Engineer: An aromatic side chain, a phenylalanine, stands out at this site on a GCAxxG_C_C family protein from Bacillota. The target is: MSRADIAKENFLKGYTCAQAVLLAFSDLTHADEETAKKISLPFGGGTGRLRLTCGSLSGAVMALGLLFSDTKTDPENKREVYAAVQELAARFKAENGSLICGELLTGAHLKADTAAAPEARTAEYYKKRPCPELVYSAAKILEEYLEEKGIAD

The starting nanobody is: QVQLQESGGGLVQPGGSLRLSCAASGSDSRFYLMGWYRQDPGKGRELVALIFIGGATKYAGSVKGRFTISRDNAKNTVYLEMSSLKPEDTAVYYCNARKFAGPTDYDEFWGQGTQVTVSS

Predicted complex (target, then binder):
Amino acid sequence: MSRADIAKENFLKGYTCAQAVLLAFSDLTHADEETAKKISLPFGGGTGRLRLTCGSLSGAVMALGLLFSDTKTDPENKREVYAAVQELAARFKAENGSLICGELLTGAHLKADTAAAPEARTAEYYKKRPCPELVYSAAKILEEYLEEKGIAD
Amino acid sequence: QVQLQESGGGLVQPGGSLRLSCAASGSDSRFYLMGWYRQDPGKGRELVALIFIGGATKYAGSVKGRFTISRDNAKNTVYLEMSSLKPEDTAVYYCNARKFAGPTDYDEFWGQGTQVTVSS
Repeated sequence: MSRADIAKENFLKGYTCAQAVLLAFSDLTHADEETAKKISLPFGGGTGRLRLTCGSLSGAVMALGLLFSDTKTDPENKREVYAAVQELAARFKAENGSLICGELLTGAHLKADTAAAPEARTAEYYKKRPCPELVYSAAKILEEYLEEKGIAD
Repeated sequence: QVQLQESGGGLVQPGGSLRLSCAASGSDSRFYLMGWYRQDPGKGRELVALIFIGGATKYAGSVKGRFTISRDNAKNTVYLEMSSLKPEDTAVYYCNARKFAGPTDYDEFWGQGTQVTVSS
């Protein structure tokens, strides 16, 4: 199973889109699972349902950061990491039309509700939402990016 | 201009230990990935271990639990601590390093190799 498949399965189990994508790369990042779940949770719903940056993309960016960010931050490493983030975002936008949760939901004819209470994860929720496919897309893009950087399984 | 210099190879008895080092020179930037590969005569190079600039590691199954990779980003140096060595670990060990080269590519560099021989 690809990491894109794993990310989609994670989302269908009830994880947020950010959690779903980040956890799909646990074999490479070796991030503590409890910590990964905690830090990524608030990025669901385009950051706590503010409907900003898509949580799927945020999860991929978190995984990328764990692999490519130096612990002693310097201008060159920041530049390289920012460029990698911009590359993932450009691919995500090209494939899905936007980086923004609210725009992605509206494009799927859904209301981008910002109330803090999460929606129920029903069969209808999963059928109507673009999120399972967005999670798949973000994880696929990161996986392809890593392969292009010579990181293969 | 980038050069990778391995050191630390040699002859050891089964069960012994060695520490390989590889220092990079001639680079104006750090490597997002450094690692070790090994090659038996007549075979291709095989992955031994990789370490990302962020510290995450990946090991070949045959060495996991016996070998430890680490790096010093400030010195552009990668290390391989090898313990519980077996005759099948006998090989030429090559240092590998990769730099970002563009949106879809990387520059890859190899050392000249250092011989590790595990024999009684």

Analyst: That is target Phe68, which binder Tyr32, Phe52, Ile53 and Phe100 surround. Numbering is sequential along each chain, without an antibody scheme. All structures and outcomes here are computed predictions, not measurements.

Engineer: In the binder, CDR1 Ser29 grazes target Glu76, and CDR2 Thr57 hydrogen-bonds through its backbone to target His30. Is Ser29Arg with Thr57Ile harmful or helpful?

Analyst: Roughly neutral, as predicted, so the start remains our template. Arg29 forms a salt bridge with target Glu80 to no evident benefit, and Ile57 keeps the backbone bond.

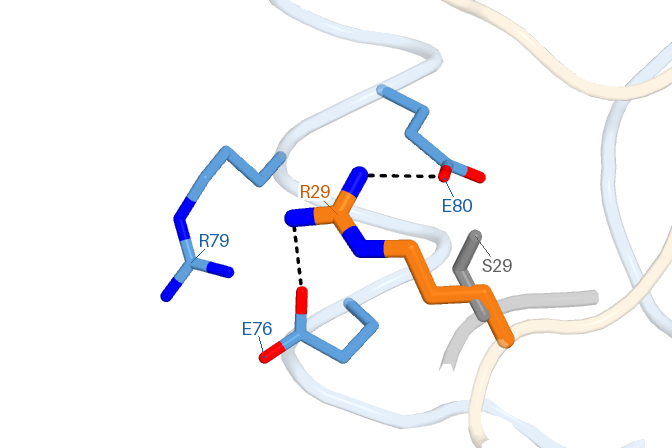
Ser29Arg near target Glu76 and Glu80, with the old side chain gray, the new orange and target residues blue. The close-ups each come from a single predicted structure, whose polar contacts are dashed; the text goes by what most predictions agree on, which may be fewer bonds.

Engineer: In CDR3, Pro103 brushes target Glu87, Arg91, Tyr145 and Lys149, and Asp105's backbone bonds to that lysine. Do Pro103Gln and Asp105Trp favor binding or disfavor it?

Analyst: Neither, the predictions suggest. Gln103 stays peripheral and Trp105 keeps the bond, which probably needs no particular side chain.

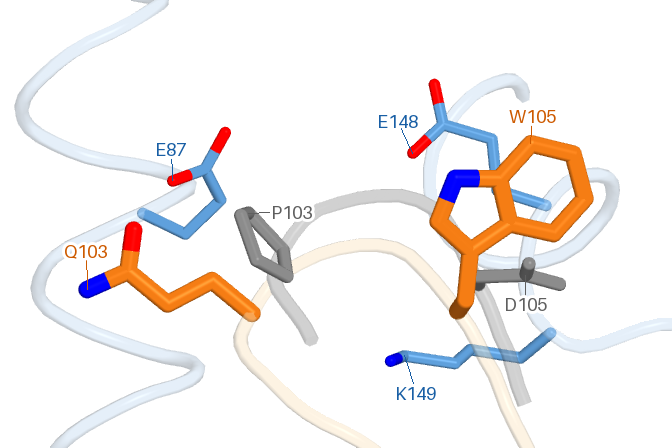
Pro103Gln and Asp105Trp near target Glu87, Glu148 and Lys149.

Engineer: CDR2 Lys58 bonds to target Ala152's backbone and pairs with Asp153, while CDR3 Tyr106 lies against target Glu148, Lys149 and Gly150. Is the Lys58Gln, Tyr106Gln variant stronger or weaker than the template?

Analyst: Weaker, by prediction. Gln58 loses both partners, and Gln106 retains only target Lys149. Either loss could be responsible.

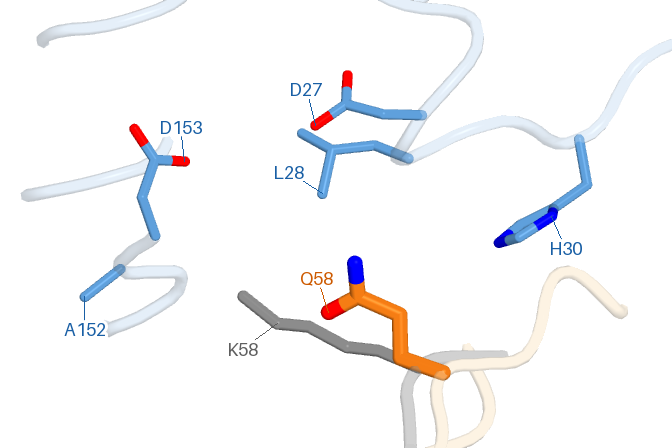
Lys58Gln near target His30, Ala152 and Asp153.

Engineer: In CDR2, Phe52 rests on target Leu67, Phe68 and Ile151, and Gly54 bonds backbone to backbone with that leucine. Should I expect Phe52Asn and Gly54Thr to boost binding?

Analyst: No, expect a decline. The binder shifts, and both new residues bond to target Leu28's backbone. Asparagine probably suits the hydrophobic patch poorly, though threonine may contribute.

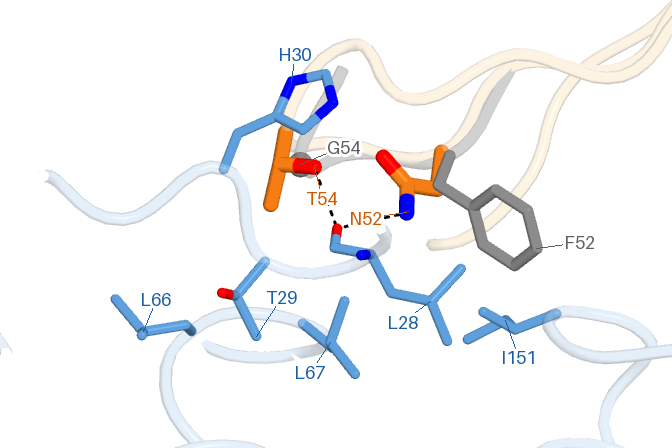
Phe52Asn and Gly54Thr near target Leu28 and Leu67, with the old binder overlaid on the new pose.

Engineer: CDR2 Ala56 touches target Thr29, and Tyr106 covers target Glu148 through Gly150. Do Ala56Asp and Tyr106Ser harm or help the complex?

Analyst: They are predicted to harm it greatly. Asp56 only skims the target, Ser106 makes no lasting contact, and binder Gly54 loses its backbone bond. Serine seems too small to replace the ring, but the added charge may also cost.

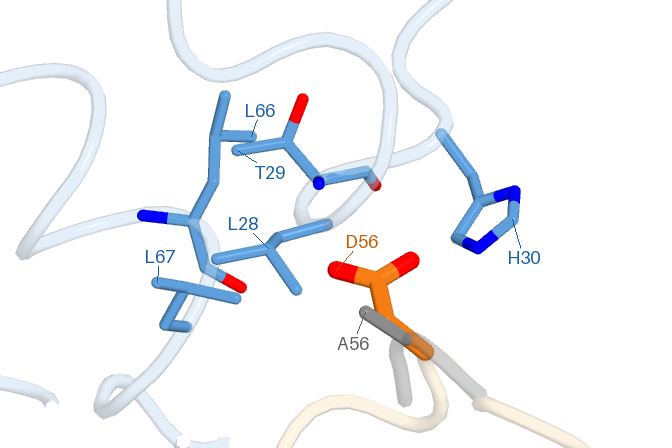
Ala56Asp near target Thr29 and Leu66.

Engineer: Gly54 bonds to target Leu67, and CDR3 Thr104 just reaches target Arg91, Glu148 and Lys149. Does Gly54Ser with Thr104Ser favor binding?

Analyst: It does in the predictions, and this becomes the template. Ser54 keeps the bond and adds others to the backbone of target Leu66 and Leu67, while Ser104 bonds to target Arg91. Either small hydroxyl could supply the gain.

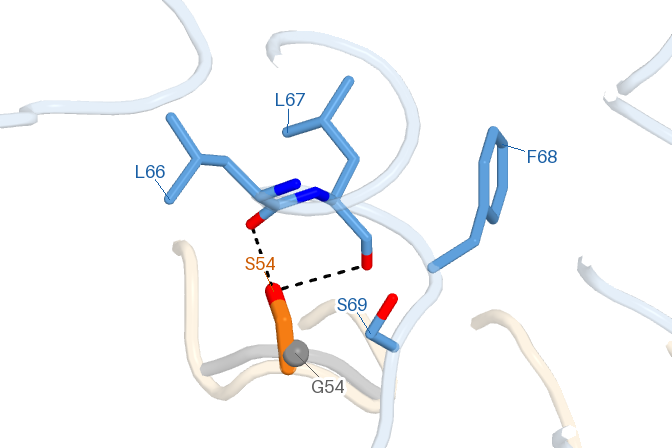
Gly54Ser near target Leu66 and Leu67.

Engineer: Ser54 now holds that backbone, and CDR3 Phe100 contacts target Phe68, Glu80 and Lys149. Is the Ser54Asn, Phe100Leu variant stronger or weaker?

Analyst: Much weaker, as modelled. Leu100 keeps the same partners, but Asn54 bonds to target Thr29 and Leu66, leaving Leu67, and binder Phe52 loses target Phe68. The longer amide may unsettle CDR2, or leucine may fit less well.

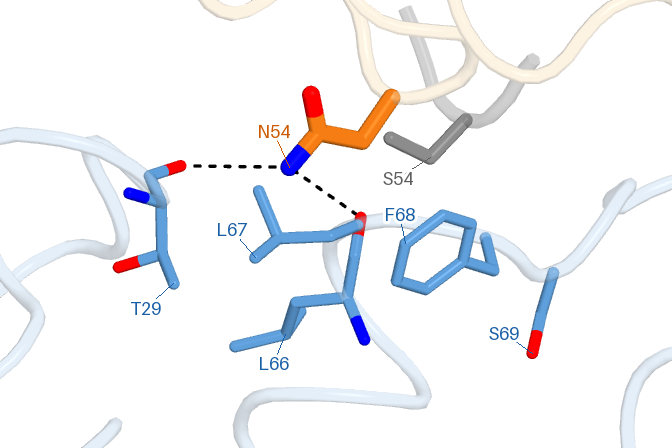
Ser54Asn near target Thr29, Leu66 and Leu67.

Engineer: In CDR1, Ser29 grazes target Glu76 and Glu80, while Tyr32 rests on target Phe68 and Lys149, bonding to the latter's backbone. Should Ser29Lys and Tyr32Trp boost binding?

Analyst: No, a decline is expected. Lys29 pairs with target Glu76, but Trp32 bonds to target Glu80 instead, and binder Phe100 loses target Phe68 and Lys149. The larger ring may disturb the aromatic cluster.

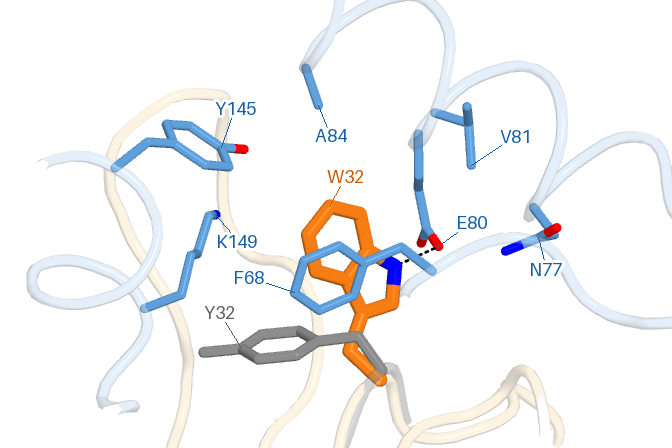
Tyr32Trp near target Phe68, Glu80 and Lys149.

Engineer: Binder Phe52 and Phe100 both touch target Phe68. Are Phe52Ile and Phe100Tyr harmful or helpful?

Analyst: Harmful, by prediction. Ile52 retains its hydrophobic partners, but Tyr100 keeps only target Glu80, and binder Ser54 and Arg98 lose bonds to the target backbone. Shape may matter beyond hydrophobicity.

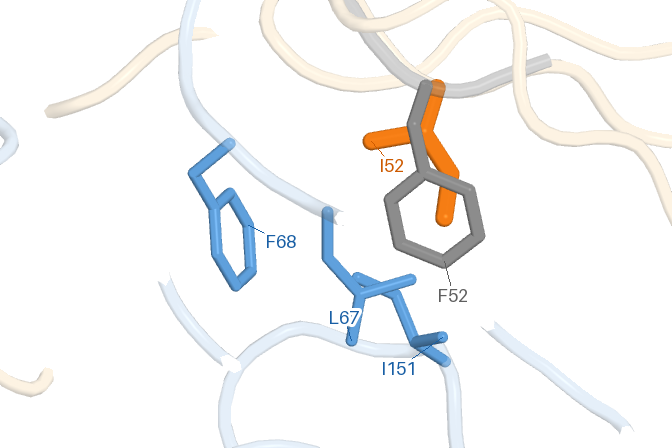
Phe52Ile near target Leu67, Phe68 and Ile151.

Engineer: Ser104 bonds to target Arg91, and Asp105's backbone to target Lys149. Do Ser104His and Asp105Gly favor or disfavor binding?

Analyst: They favor predicted binding, and both join the template. His104 bonds to target Arg91 and Glu148 and leans on the glutamate, while Gly105 keeps the backbone bond. Histidine can both donate and accept hydrogen bonds, which may suit this pair, though removing the aspartate could also help.

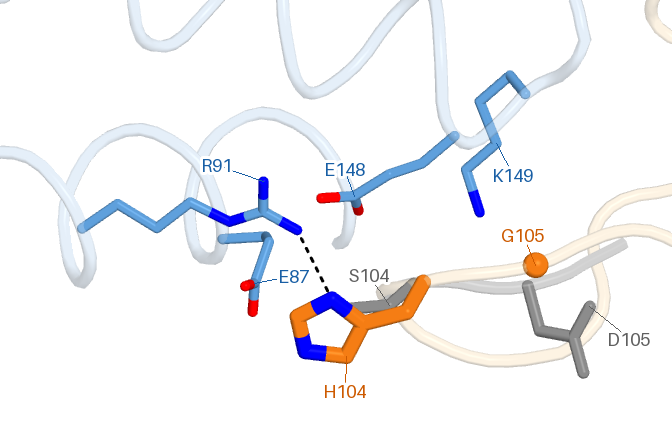
Ser104His and Asp105Gly near target Arg91, Glu148 and Lys149.

Engineer: Lys58 holds target Ala152's backbone, and Tyr106 still covers target Glu148 through Gly150. Is the Lys58Glu, Tyr106Glu variant stronger or weaker?

Analyst: Far weaker in the predictions, with no reliable placement of the binder. Repulsion from target Glu148 and Asp153 is plausible, but there are no contacts to confirm it.

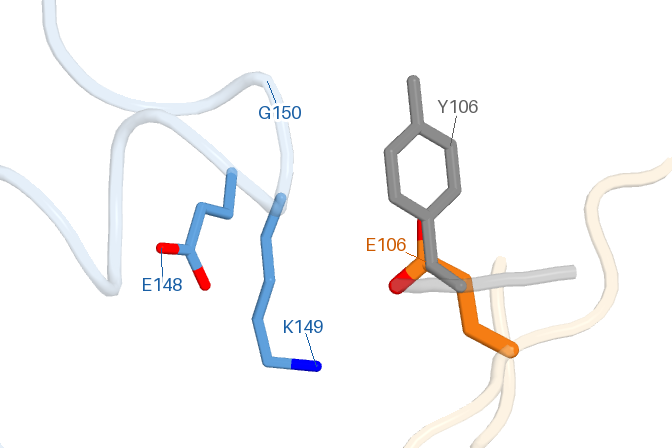
Tyr106Glu with target Glu148, Lys149 and Gly150.

Engineer: CDR3 Arg98 lies against target Gly150 and bonds to its backbone, while Phe100 touches target Phe68, Glu80 and Lys149. Should I expect a boost from Arg98Tyr and Phe100Tyr?

Analyst: No, expect a steep decline. The binding geometry becomes uncertain, so blaming the loss of arginine's hydrogen bond is only an inference.

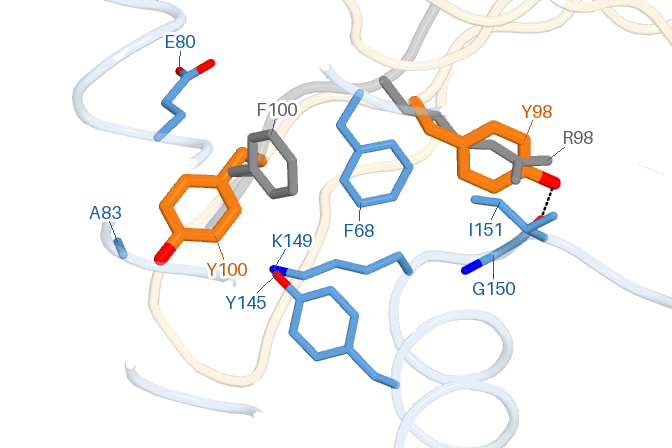
Arg98Tyr and Phe100Tyr with target Phe68, Lys149 and Gly150.

Engineer: Tyr32 and the backbone of Gly105 both bond to target Lys149. Do Tyr32Trp and Gly105Tyr harm or help?

Analyst: The predicted harm is large. Tyr105 keeps its bond, while Trp32 reaches target Ile151 but loses its own. That loss recurs in both Trp32 variants, and position 105 accepts bulk in an earlier template, so tryptophan is the likelier cause.

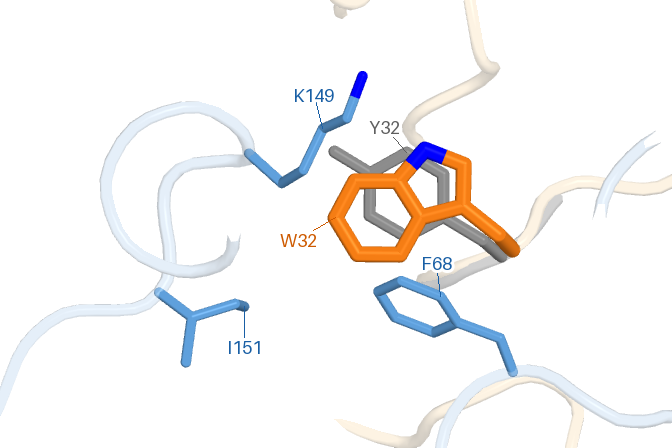
Tyr32Trp near target Phe68, Lys149 and Ile151.

Engineer: CDR2 Ile53 rests on target Phe68 and Asp70, and binder Phe100 shares that phenylalanine. Do Ile53Asn and Phe100Glu favor binding?

Analyst: They strongly disfavor it, as modelled. Asn53 bonds to the backbone of target Leu67 and Ser69, and Glu100 bonds to target Tyr145 and pairs with Lys149. These polar gains apparently cannot replace hydrophobic cover.

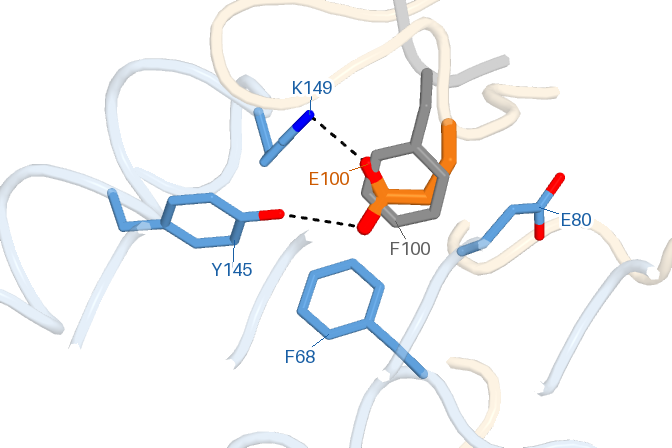
Phe100Glu near target Phe68, Tyr145 and Lys149.

Engineer: Phe100 spans target Phe68, Glu80 and Lys149, and Gly105 bonds to that lysine. Is the Phe100Tyr, Gly105Ala variant stronger or weaker?

Analyst: Predicted about on par, so the template stays. Tyr100 leaves target Phe68, Ala105 keeps the bond, and binder His104 gains one to target Glu87. Tyrosine seems tolerable, pointing toward Phe52Ile and Arg98Tyr in the earlier declines.

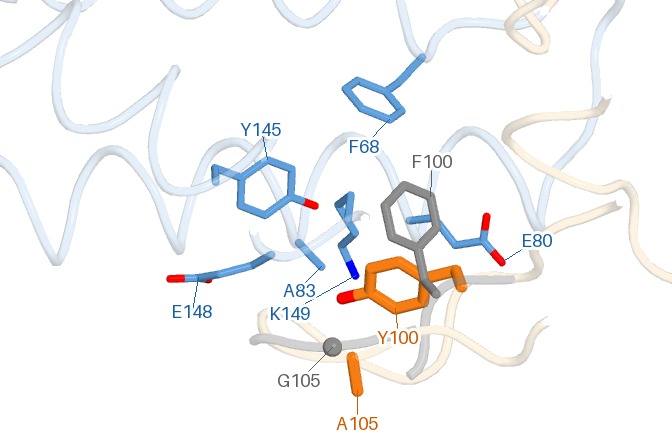
Phe100Tyr and Gly105Ala near target Phe68, Glu80 and Lys149.

Engineer: Lys58 bonds to target Ala152, and His104 links target Arg91 and Glu148. Should Lys58Phe and His104Tyr boost binding?

Analyst: No, expect a large drop. Phe58 finds no stable partner, and Tyr104 touches the same pair without hydrogen bonds. Lost polar contacts at either position could explain it.

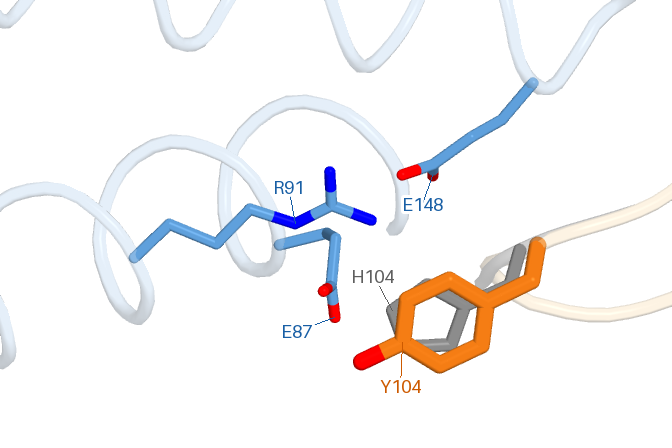
His104Tyr near target Glu87, Arg91 and Glu148.

Engineer: Ser54 bonds to target Leu66 and Leu67, and Tyr106 lies along target Glu148 through Gly150. Are Ser54Trp and Tyr106Glu harmful or helpful?

Analyst: Very harmful, by prediction, and no dependable arrangement emerges. Tryptophan may crowd the target backbone, and glutamate may repel target Glu148.

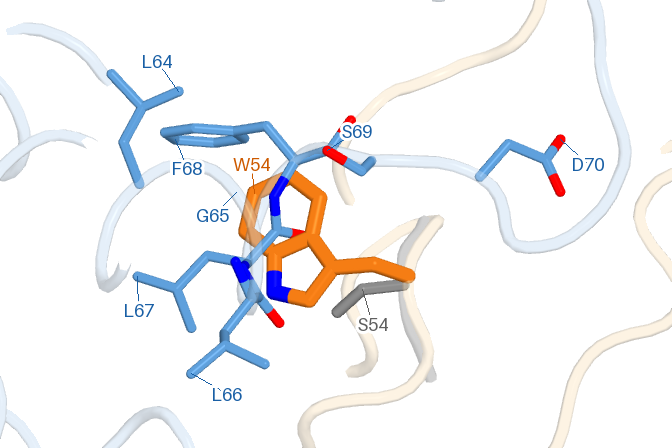
Ser54Trp near target Leu66 and Leu67, with the variant overlaid on the earlier design's pose.

Engineer: Which design is best overall?

Analyst: The template carrying Gly54Ser, Thr104His and Asp105Gly. It is predicted to bind far better than the start, with a confidently modelled interface: QVQLQESGGGLVQPGGSLRLSCAASGSDSRFYLMGWYRQDPGKGRELVALIFISGATKYAGSVKGRFTISRDNAKNTVYLEMSSLKPEDTAVYYCNARKFAGPHGYDEFWGQGTQVTVSS

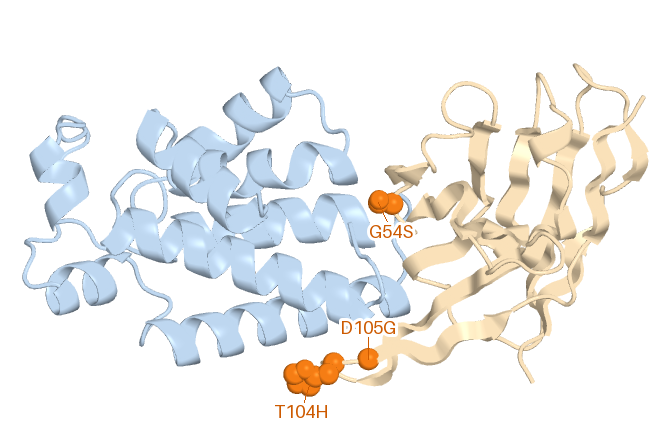
The final complex, with the target pale blue, the binder pale orange and side chains differing from the start as orange spheres.

Engineer: What does this target want from a binder?

Analyst: The predictions favor hydrophobic cover for target Phe68 from binder Tyr32, Phe52, Ile53 and an aromatic ring at 100. Along the target's C-terminal stretch, they favor Lys58 and Arg98 bonding to its backbone and Tyr106 lying against it. A small hydroxyl suits binder position 54, and histidine at 104, alongside glycine at 105, suits target Arg91 and Glu148.

Binder positions 29, 57 and 103 appear more forgiving. Because the changes come in pairs, individual roles remain inferences, but the predictions argue against polar replacements at 52 and 53, tryptophan at 32, residues larger than serine at 54, and acids at 56, 58, 100 or 106.